# Side-chain swaps in a minibinder against a Hymenobacter DUF4177 protein

The site on this DUF4177 domain-containing protein from Hymenobacter posed a problem of mixed chemistry. Aromatic and aliphatic side chains lay among threonines, charged groups and exposed loop backbone, so a binder had to cover nonpolar surface without leaving polar groups unpaired. All structures and outcomes here are computed predictions, with no affinity measurements behind them.

Target sequence: MKKFFVLAAVTLAATGSWAFYPKAAESTAYMMVIGNFTLNSFSADANVTTLLPNGQQSEQVVDVKIRSAEKITIGFVEVQKAALAKANDLAKSGWRIVSASPSTFTKTGTTYVNQTVYLLEKR

Starting minibinder, 68 residues: SDDDLKEAKEEVKDFIDYYKRYVKKHSTDPEEKLKALDEVEKRLENAKSVEEAEEFKVDAFIAVNGNQ

Here is the predicted structure of the unmutated complex.
Amino acid sequence: MKKFFVLAAVTLAATGSWAFYPKAAESTAYMMVIGNFTLNSFSADANVTTLLPNGQQSEQVVDVKIRSAEKITIGFVEVQKAALAKANDLAKSGWRIVSASPSTFTKTGTTYVNQTVYLLEKR
Amino acid sequence: SDDDLKEAKEEVKDFIDYYKRYVKKHSTDPEEKLKALDEVEKRLENAKSVEEAEEFKVDAFIAVNGNQ
Repeated sequence: MKKFFVLAAVTLAATGSWAFYPKAAESTAYMMVIGNFTLNSFSADANVTTLLPNGQQSEQVVDVKIRSAEKITIGFVEVQKAALAKANDLAKSGWRIVSASPSTFTKTGTTYVNQTVYLLEKR
Repeated sequence: SDDDLKEAKEEVKDFIDYYKRYVKKHSTDPEEKLKALDEVEKRLENAKSVEEAEEFKVDAFIAVNGNQ
């Protein structure tokens, strides 16, 4: 009776220790998908920038016409949709969205800046 | 010129009117945004140059899309 309990406890502890021993972690890779929109009196700039783990970047430009309120609004929505679509595509490809961080900067009469950053981690 | 300024104000007024319609149709809480657009419109009436008038396009966009 005592021998069987001690043997079972040692076996379970050894098995449990093995089960809890972590493998060396693979390097975690991060990626960013950034929706950028800037409006001033003279121009609008909109893009989706993807920052790769190796520091390279790619850019999708969104053309925004500034002489129409409707076209400016369409462009603002289009960049947000494009950034979300890129982040979702990456999420289907083995990335996990860790956070989505919108920020807005305004200066009356001068500029409006919106930036949404999706941070992604390789799974 | 006075004609250029008048034309610029009319163009910016059209921007503001578009944003009022947009807010009424799409915003879940339009009242504060509509009030802000009305205030931009009042300041536009006192613009003294084409450049000053054009700046109110940005202010109209801020009234709709700026978060506080």

Each mutant carried one or two swaps in the binder and was compared with the parent, the best design up to that point. Swaps were carried forward only when the mutant improved on the parent.

## Helices 1 and 3 along the target's loops and helix

With glutamate 54 changed to tyrosine, the predicted interface was about as good as the parent's. Glu54, on binder helix 3, had only grazed target Ser41. The new ring lay against target Phe42, and binder Val58 reached Ser41, but the added contact brought no evident benefit.

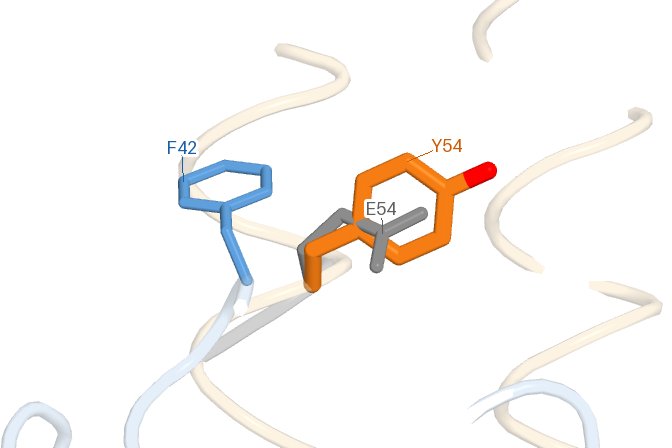
Glutamate 54 to tyrosine beside target Phe42, with the old side chain in gray, the new one in orange and the target residue in blue. Throughout, dashed lines are the polar contacts of just the one model drawn; only those that persist from model to model count as bonds in the text.

Introduced into helix 1, tyrosine 22 to leucine was a predicted setback for binding. The tyrosine had rested on target Thr73, which the shorter leucine scarcely reached, suggesting that the ring's reach was useful. The salt bridge from binder Glu11 to target Arg67 also disappeared.

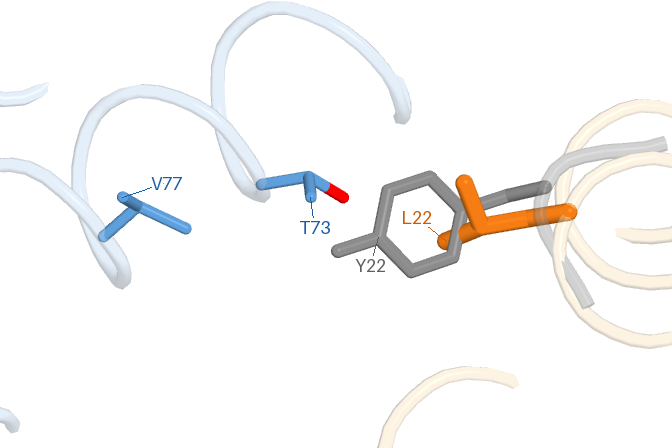
Tyrosine 22 to leucine, with target Thr73 and Val77.

Taken on its own, glutamate 54 to glycine appeared to disfavor binding in the model. Both residues merely brushed target Ser41, and binder Glu11 again lost its salt bridge. The local contacts offered no explanation, although glycine's flexibility may have destabilized helix 3.

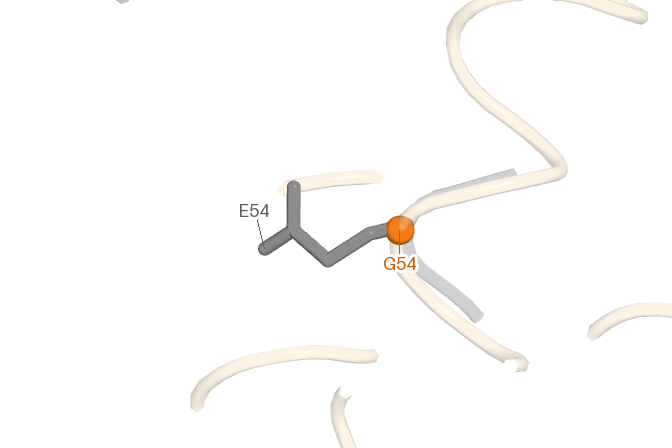
Glutamate 54 to glycine, with no target residue near enough to be drawn.

For aspartate 59 to glutamate, the prediction was essentially no change in affinity. Asp59, on helix 3, had touched target Thr108 and hydrogen-bonded to the backbone of target Gly109. The longer glutamate simply leaned on Gly109, and binder Asn65 stopped packing against target Tyr112. The original hydrogen bond thus seemed dispensable here.

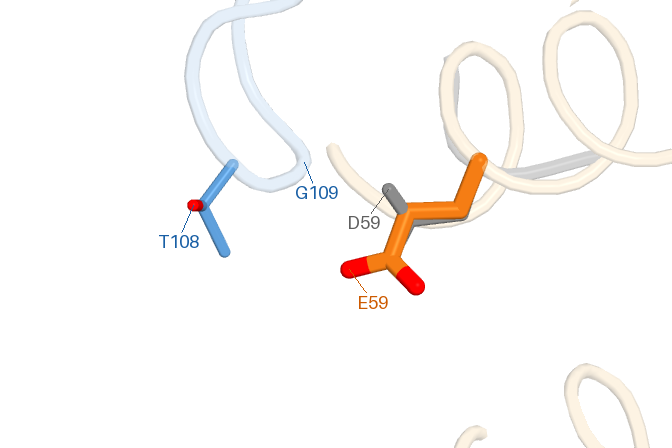
Aspartate 59 to glutamate, with target Thr108 and Gly109.

The mutant combining tyrosine 22 to phenylalanine with isoleucine 62 to lysine had a worse predicted interface than the parent. Phe22 still met target Thr73. Ile62 had covered target Thr106 and Tyr112, whereas lysine hydrogen-bonded to the threonine and stayed against the ring. Nearby, binder Glu55 shifted from target Gly109 to Thr110, binder Val58 left target Thr111, and binder Asp59 lost its hydrogen bond. A charge at this packed position may have disturbed the fit along the loop, but neither swap was tested alone.

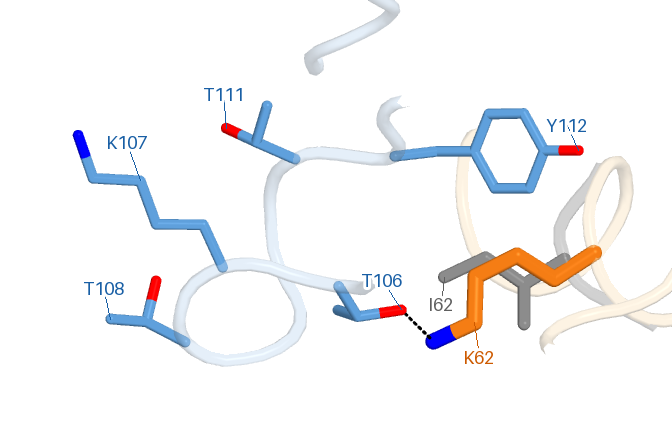
Isoleucine 62 to lysine, with target Thr106, Lys107, Thr108, Thr111 and Tyr112.

In helix 1, tyrosine 18 to phenylalanine was computed to be neutral for binding. Either ring lay over target Ala69 and Glu70, so the hydroxyl appeared unnecessary. Binder Glu11 lost its salt bridge here without penalty, which argued against that loss alone explaining the earlier setbacks.

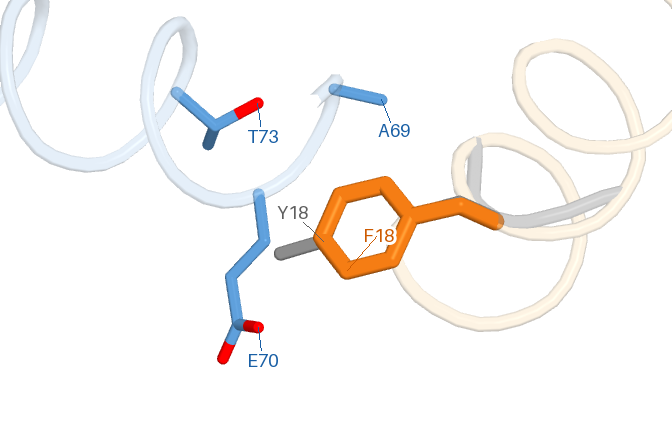
Tyrosine 18 to phenylalanine, with target Ala69, Glu70 and Thr73.

Taken together, glutamate 11 to threonine and tyrosine 19 to leucine appeared binding-neutral in the model. Thr11 gave up the bridge to target Arg67, Leu19 traded packing against target Ala69 for a faint touch on Thr73, and binder Phe15 left target Arg67 and Ser68. In possible compensation, binder Tyr18 reached Thr73 and binder Lys57 hydrogen-bonded to the backbone of target Ile66. The starting design remained the parent.

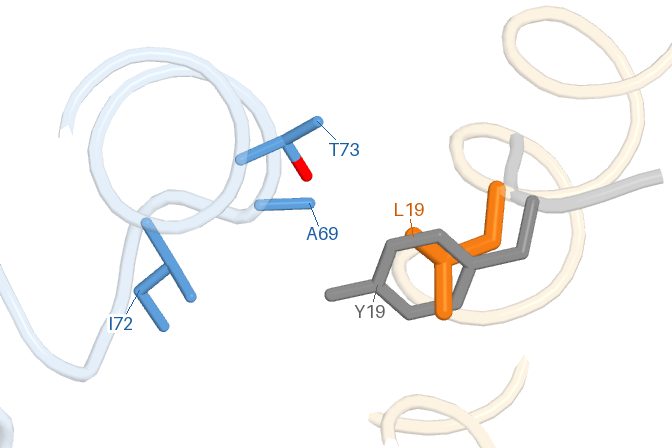
Tyrosine 19 to leucine, with target Ala69, Ile72 and Thr73.

## The end of helix 3 and the target's nonpolar cluster

For glutamate 11 to threonine with phenylalanine 61 to leucine, the predicted outcome was a large loss of affinity. Binder Phe61 had nestled among target Phe37, Leu39, Ile72, Phe76 and Tyr112, where strands meet a helix, and the mutant could not be placed reliably on the target. Because Thr11 had been tolerated in the preceding pair, the likelier cause was leucine, which is nonpolar but smaller and lacks a flat aromatic face.

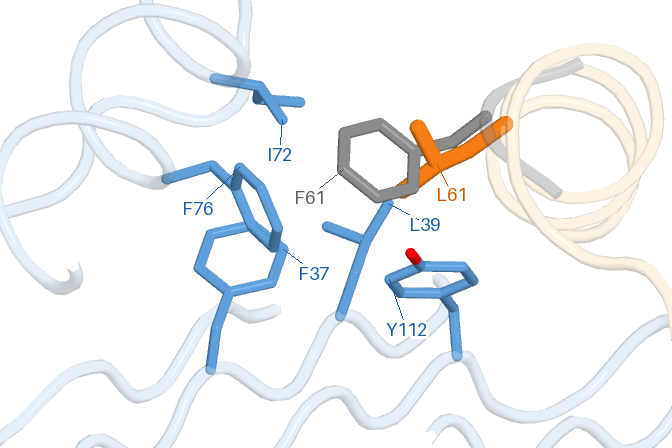
Phenylalanine 61 to leucine, with target Phe37, Leu39, Ile72, Phe76 and Tyr112.

With phenylalanine 61 changed to glutamine, the modelled interface was far worse than the parent's. Glutamine kept no lasting contact with the target, and the binder took up a different position. A polar amide was probably a poor match for the cluster that had surrounded the ring.

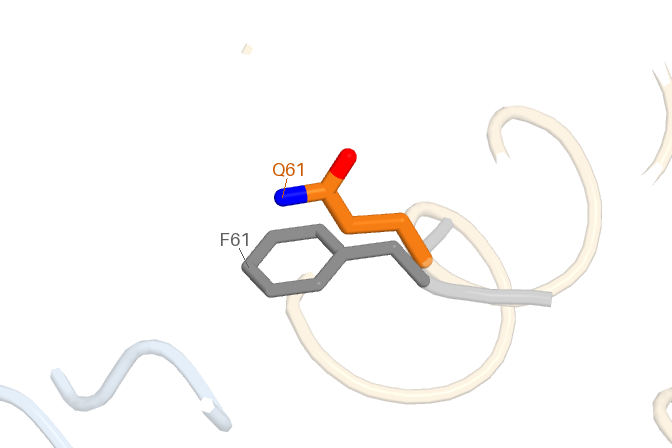
Phenylalanine 61 to glutamine, with the old binder laid onto the new pose and no target residue near enough to be drawn.

Introduced at the same site, phenylalanine 61 to asparagine was a severe setback for predicted binding. No dependable arrangement of the complex emerged. Shorter than glutamine and similarly polar, asparagine presumably could neither fill the space nor repay the cost of shedding water.

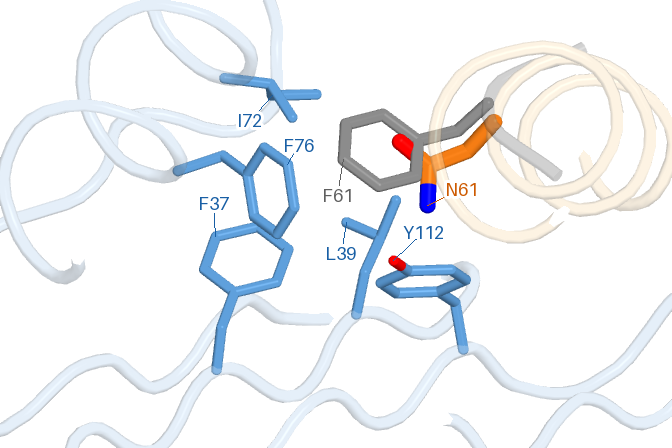
Phenylalanine 61 to asparagine, laid onto the parent's pose, with target Phe37, Leu39, Ile72, Phe76 and Tyr112.

On its own, glycine 66 to isoleucine appeared to favor binding in the model. Gly66, in the loop after helix 3, had hardly reached target Tyr112, whereas isoleucine settled against target Phe76. Covering more of the nonpolar cluster plausibly outweighed binder Asn65's loss of packing and of a backbone hydrogen bond to Tyr112. This mutant became the parent.

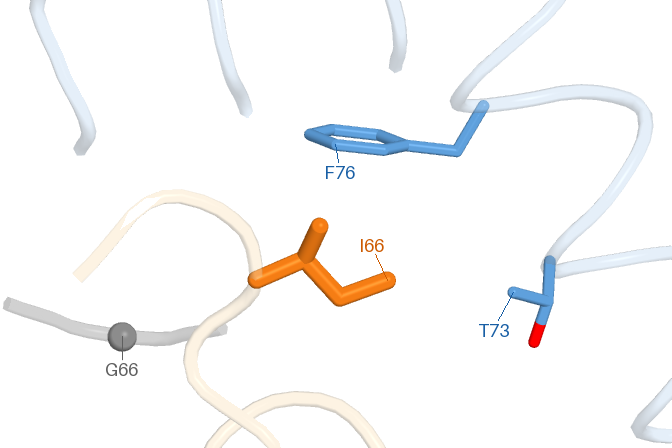
Glycine 66 to isoleucine, with the old binder laid onto the new pose, beside target Thr73 and Phe76.

For glutamate 54 to arginine with phenylalanine 61 to tyrosine, the prediction was a steep loss of affinity. Arg54, like the glutamate, only skimmed target Ser41. Tyr61 retained target Phe37, Leu39, Ile72 and Tyr112 but lost Phe76. Its hydroxyl may have been hard to accommodate in nonpolar surroundings, although a contribution from the arginine could not be excluded.

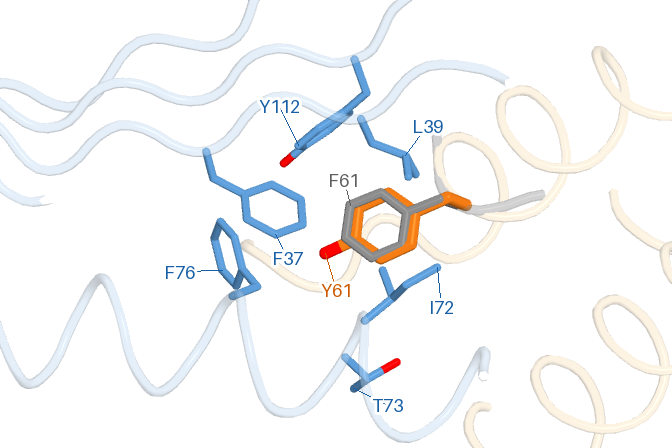
Phenylalanine 61 to tyrosine, with target Phe37, Leu39, Ile72, Thr73, Phe76 and Tyr112.

The predicted interface for glutamate 55 to tryptophan with phenylalanine 61 to arginine fell far below the parent's. Binder Glu55 had rested on target Gly109, but the mutant had no trustworthy placement from which to read new contacts. A penalty for putting charge into the nonpolar cluster would fit the other results at position 61, though the bulky tryptophan's share was unknown.

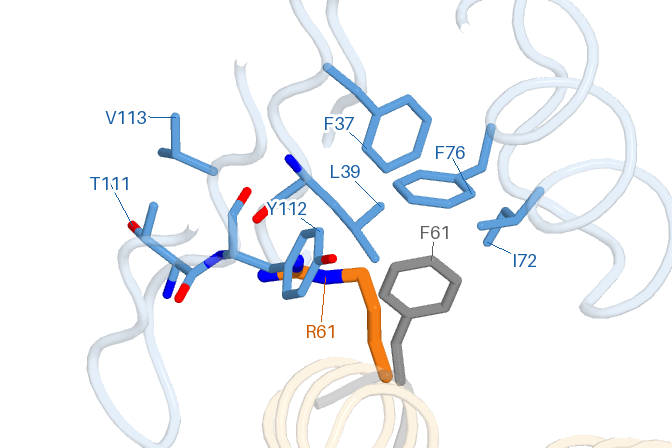
Phenylalanine 61 to arginine, laid onto the parent's pose, with target residues including Phe37, Leu39, Ile72, Phe76 and Tyr112.

## The flanks of the cluster

Introduced together, phenylalanine 15 to histidine and isoleucine 66 to arginine were a predicted improvement for binding. Phe15, on helix 1, had lain against target Arg67, Ser68, Ala69 and Ile72. Histidine kept Ser68 and Ala69, gave up Ile72 and hydrogen-bonded to the Arg67 backbone. Arg66 exchanged packing against target Phe76 for a hydrogen bond to target Thr106, while binder Asn65 met Phe76 and recovered its packing and backbone bond with target Tyr112. Polar side chains seemed to suit these flanking sites because they found partners, but the credit could not be divided. Both swaps passed into the new parent.

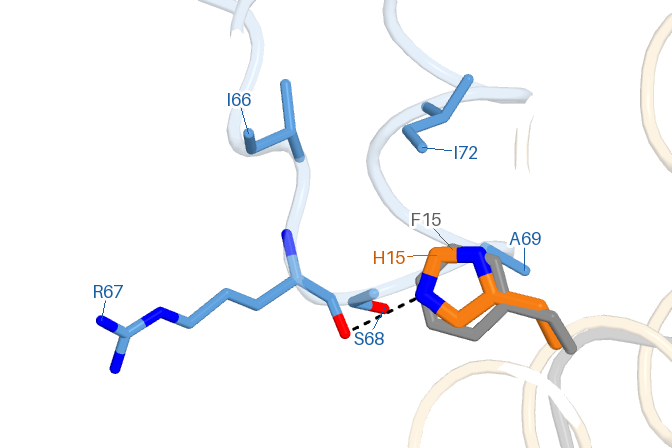
Phenylalanine 15 to histidine, with target Ile66, Arg67, Ser68, Ala69 and Ile72.

As a pair, tyrosine 18 to arginine and tyrosine 22 to phenylalanine appeared to strongly disfavor binding in the model. The tyrosines had covered Ala69, Glu70 and Thr73 on the target helix, and the mutant's position was left uncertain. Since Phe22 had earlier preserved the Thr73 contact, losing the ring at position 18 was the stronger suspect, although that earlier mutant had also fared worse.

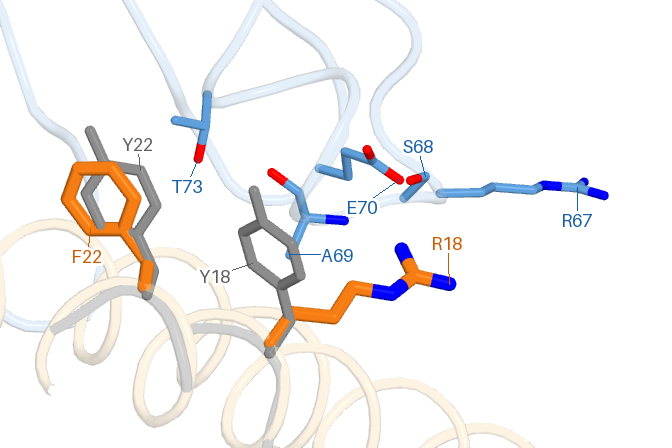
Tyrosine 18 to arginine and tyrosine 22 to phenylalanine, laid onto the parent's pose, with target Arg67, Ser68, Ala69, Glu70 and Thr73.

For histidine 15 to glutamine with valine 58 to isoleucine, the computed outcome was a large loss of affinity. In the parent, His15 had bonded to the target's Arg67 backbone, and Val58 had fitted between target Asn40, Ser41, Thr110 and Thr111. The mutant gave no reliable complex. Isoleucine may have crowded the valine's niche, or flexible glutamine may have been a poor substitute for the ring.

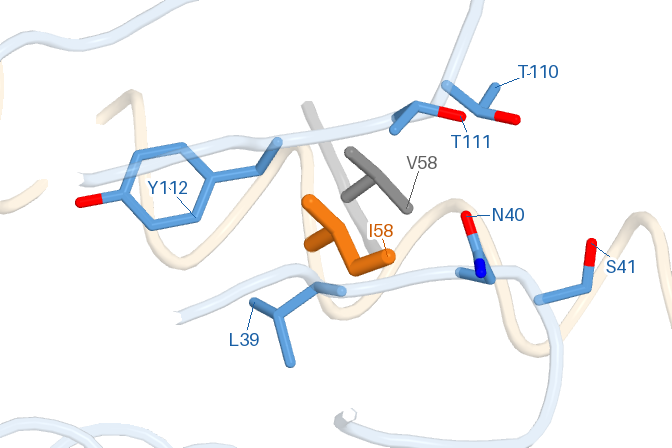
Valine 58 to isoleucine, with target Leu39, Asn40, Ser41, Thr110, Thr111 and Tyr112.

The predicted interface for glutamate 54 to tyrosine with glutamate 55 to lysine was better than the parent's. Tyr54 kept the backbone hydrogen bond to target Ser41 that Glu54 had by then acquired and added packing against target Phe42, while Lys55 stayed on target Gly109. Binder Glu11 gained packing against target Arg67, and binder Lys57 bonded to the backbone of target Ile66. Tyr54 alone had been neutral in the starting design, so the gain may have depended on the lysine or on the intervening swaps. This mutant became the parent.

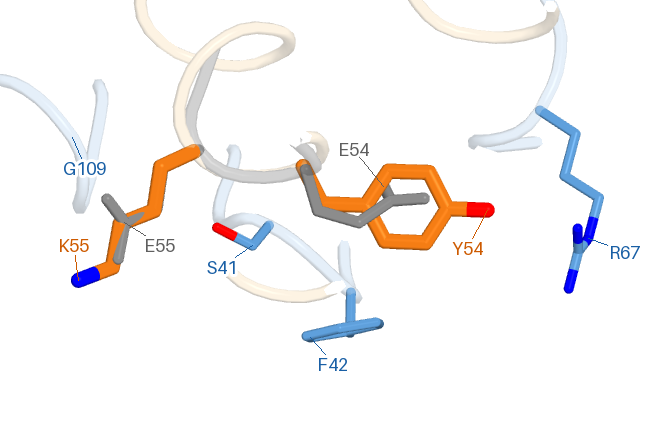
Glutamate 54 to tyrosine and glutamate 55 to lysine, with target Ser41, Phe42, Arg67 and Gly109.

Introduced into helix 1, histidine 15 to asparagine with tyrosine 18 to arginine was a major setback for predicted binding. The swaps removed rings that had covered the target from Arg67 to Glu70, and the binder could not be positioned with confidence. Both mutants carrying Arg18 had now fared badly, suggesting that possible attraction to Glu70 did not replace ring packing, though that swap was never isolated.

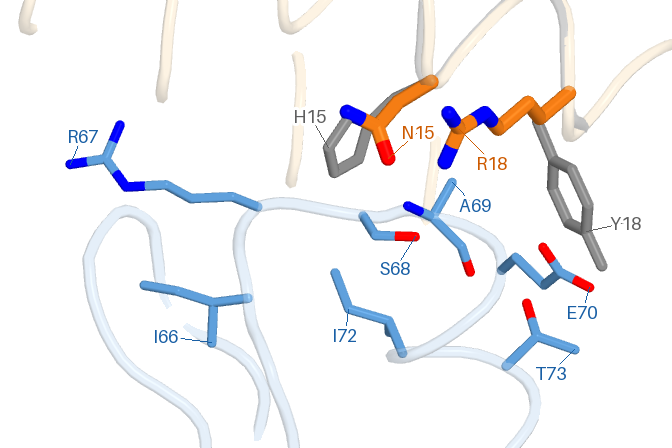
Histidine 15 to asparagine and tyrosine 18 to arginine, laid onto the parent's pose, with target residues including Arg67, Ser68, Ala69 and Glu70.

Taken together, tyrosine 19 to arginine and lysine 55 to glutamate appeared to weaken modelled binding greatly. Tyr19 had rested on target Ala69 and Lys55 on target Gly109, and no credible placement was found for the mutant. Earlier parents had carried Glu55, so the more probable cause was a charged arginine facing the small, nonpolar alanine.

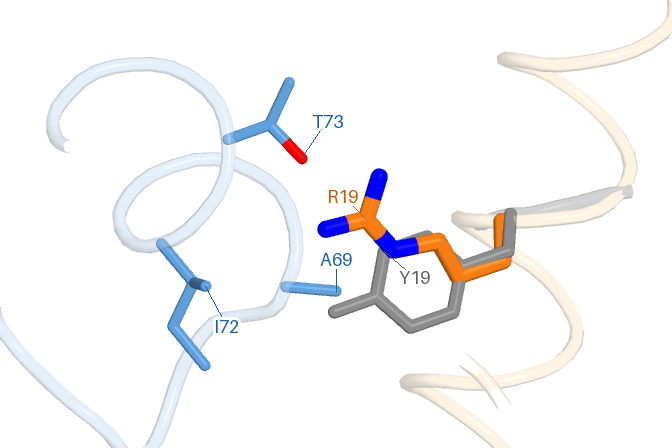
Tyrosine 19 to arginine, laid onto the parent's pose, with target Ala69, Ile72 and Thr73.

## The whole interface

The best design differed from the start by His15, Tyr54, Lys55 and Arg66. It was predicted to bind far better, and its interface was modelled with confidence.

Final sequence: SDDDLKEAKEEVKDHIDYYKRYVKKHSTDPEEKLKALDEVEKRLENAKSVEEAYKFKVDAFIAVNRNQ

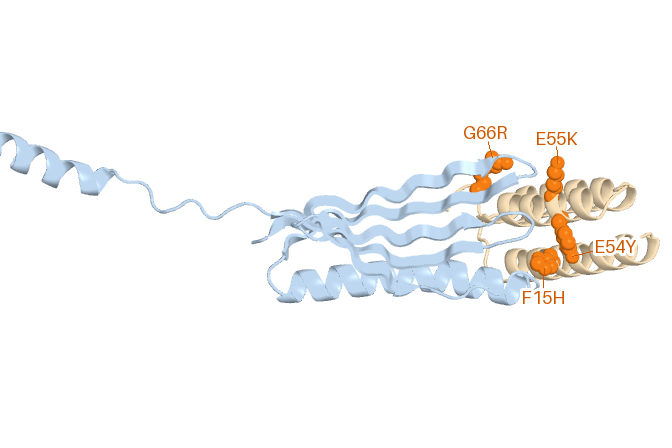
The final complex, with the target in pale blue, the binder in pale orange and the side chains that differ from the start as orange spheres.

Above all, the predictions favored phenylalanine at binder position 61, seated among target Phe37, Leu39, Ile72, Phe76 and Tyr112 and flanked by the binder's nonpolar Val58 and Ile62. Along the target helix they favored rings at binder positions 18, 19 and 22, although leucine was tolerated at 19 in one pair. Around the edges, the gains in the final design came in pairs: hydrogen-bonding His15 and Arg66, facing the target's Arg67 backbone and Thr106, and aromatic Tyr54 with Lys55, facing target Phe42 and Gly109.

The predictions argued against smaller, polar or charged replacements for binder Phe61, against glycine at 54 and against leucine at 22. Less certainly, because these came only in paired swaps, they also disfavored arginine at 18 or 19, an amide side chain at 15, isoleucine at 58 and lysine at 62.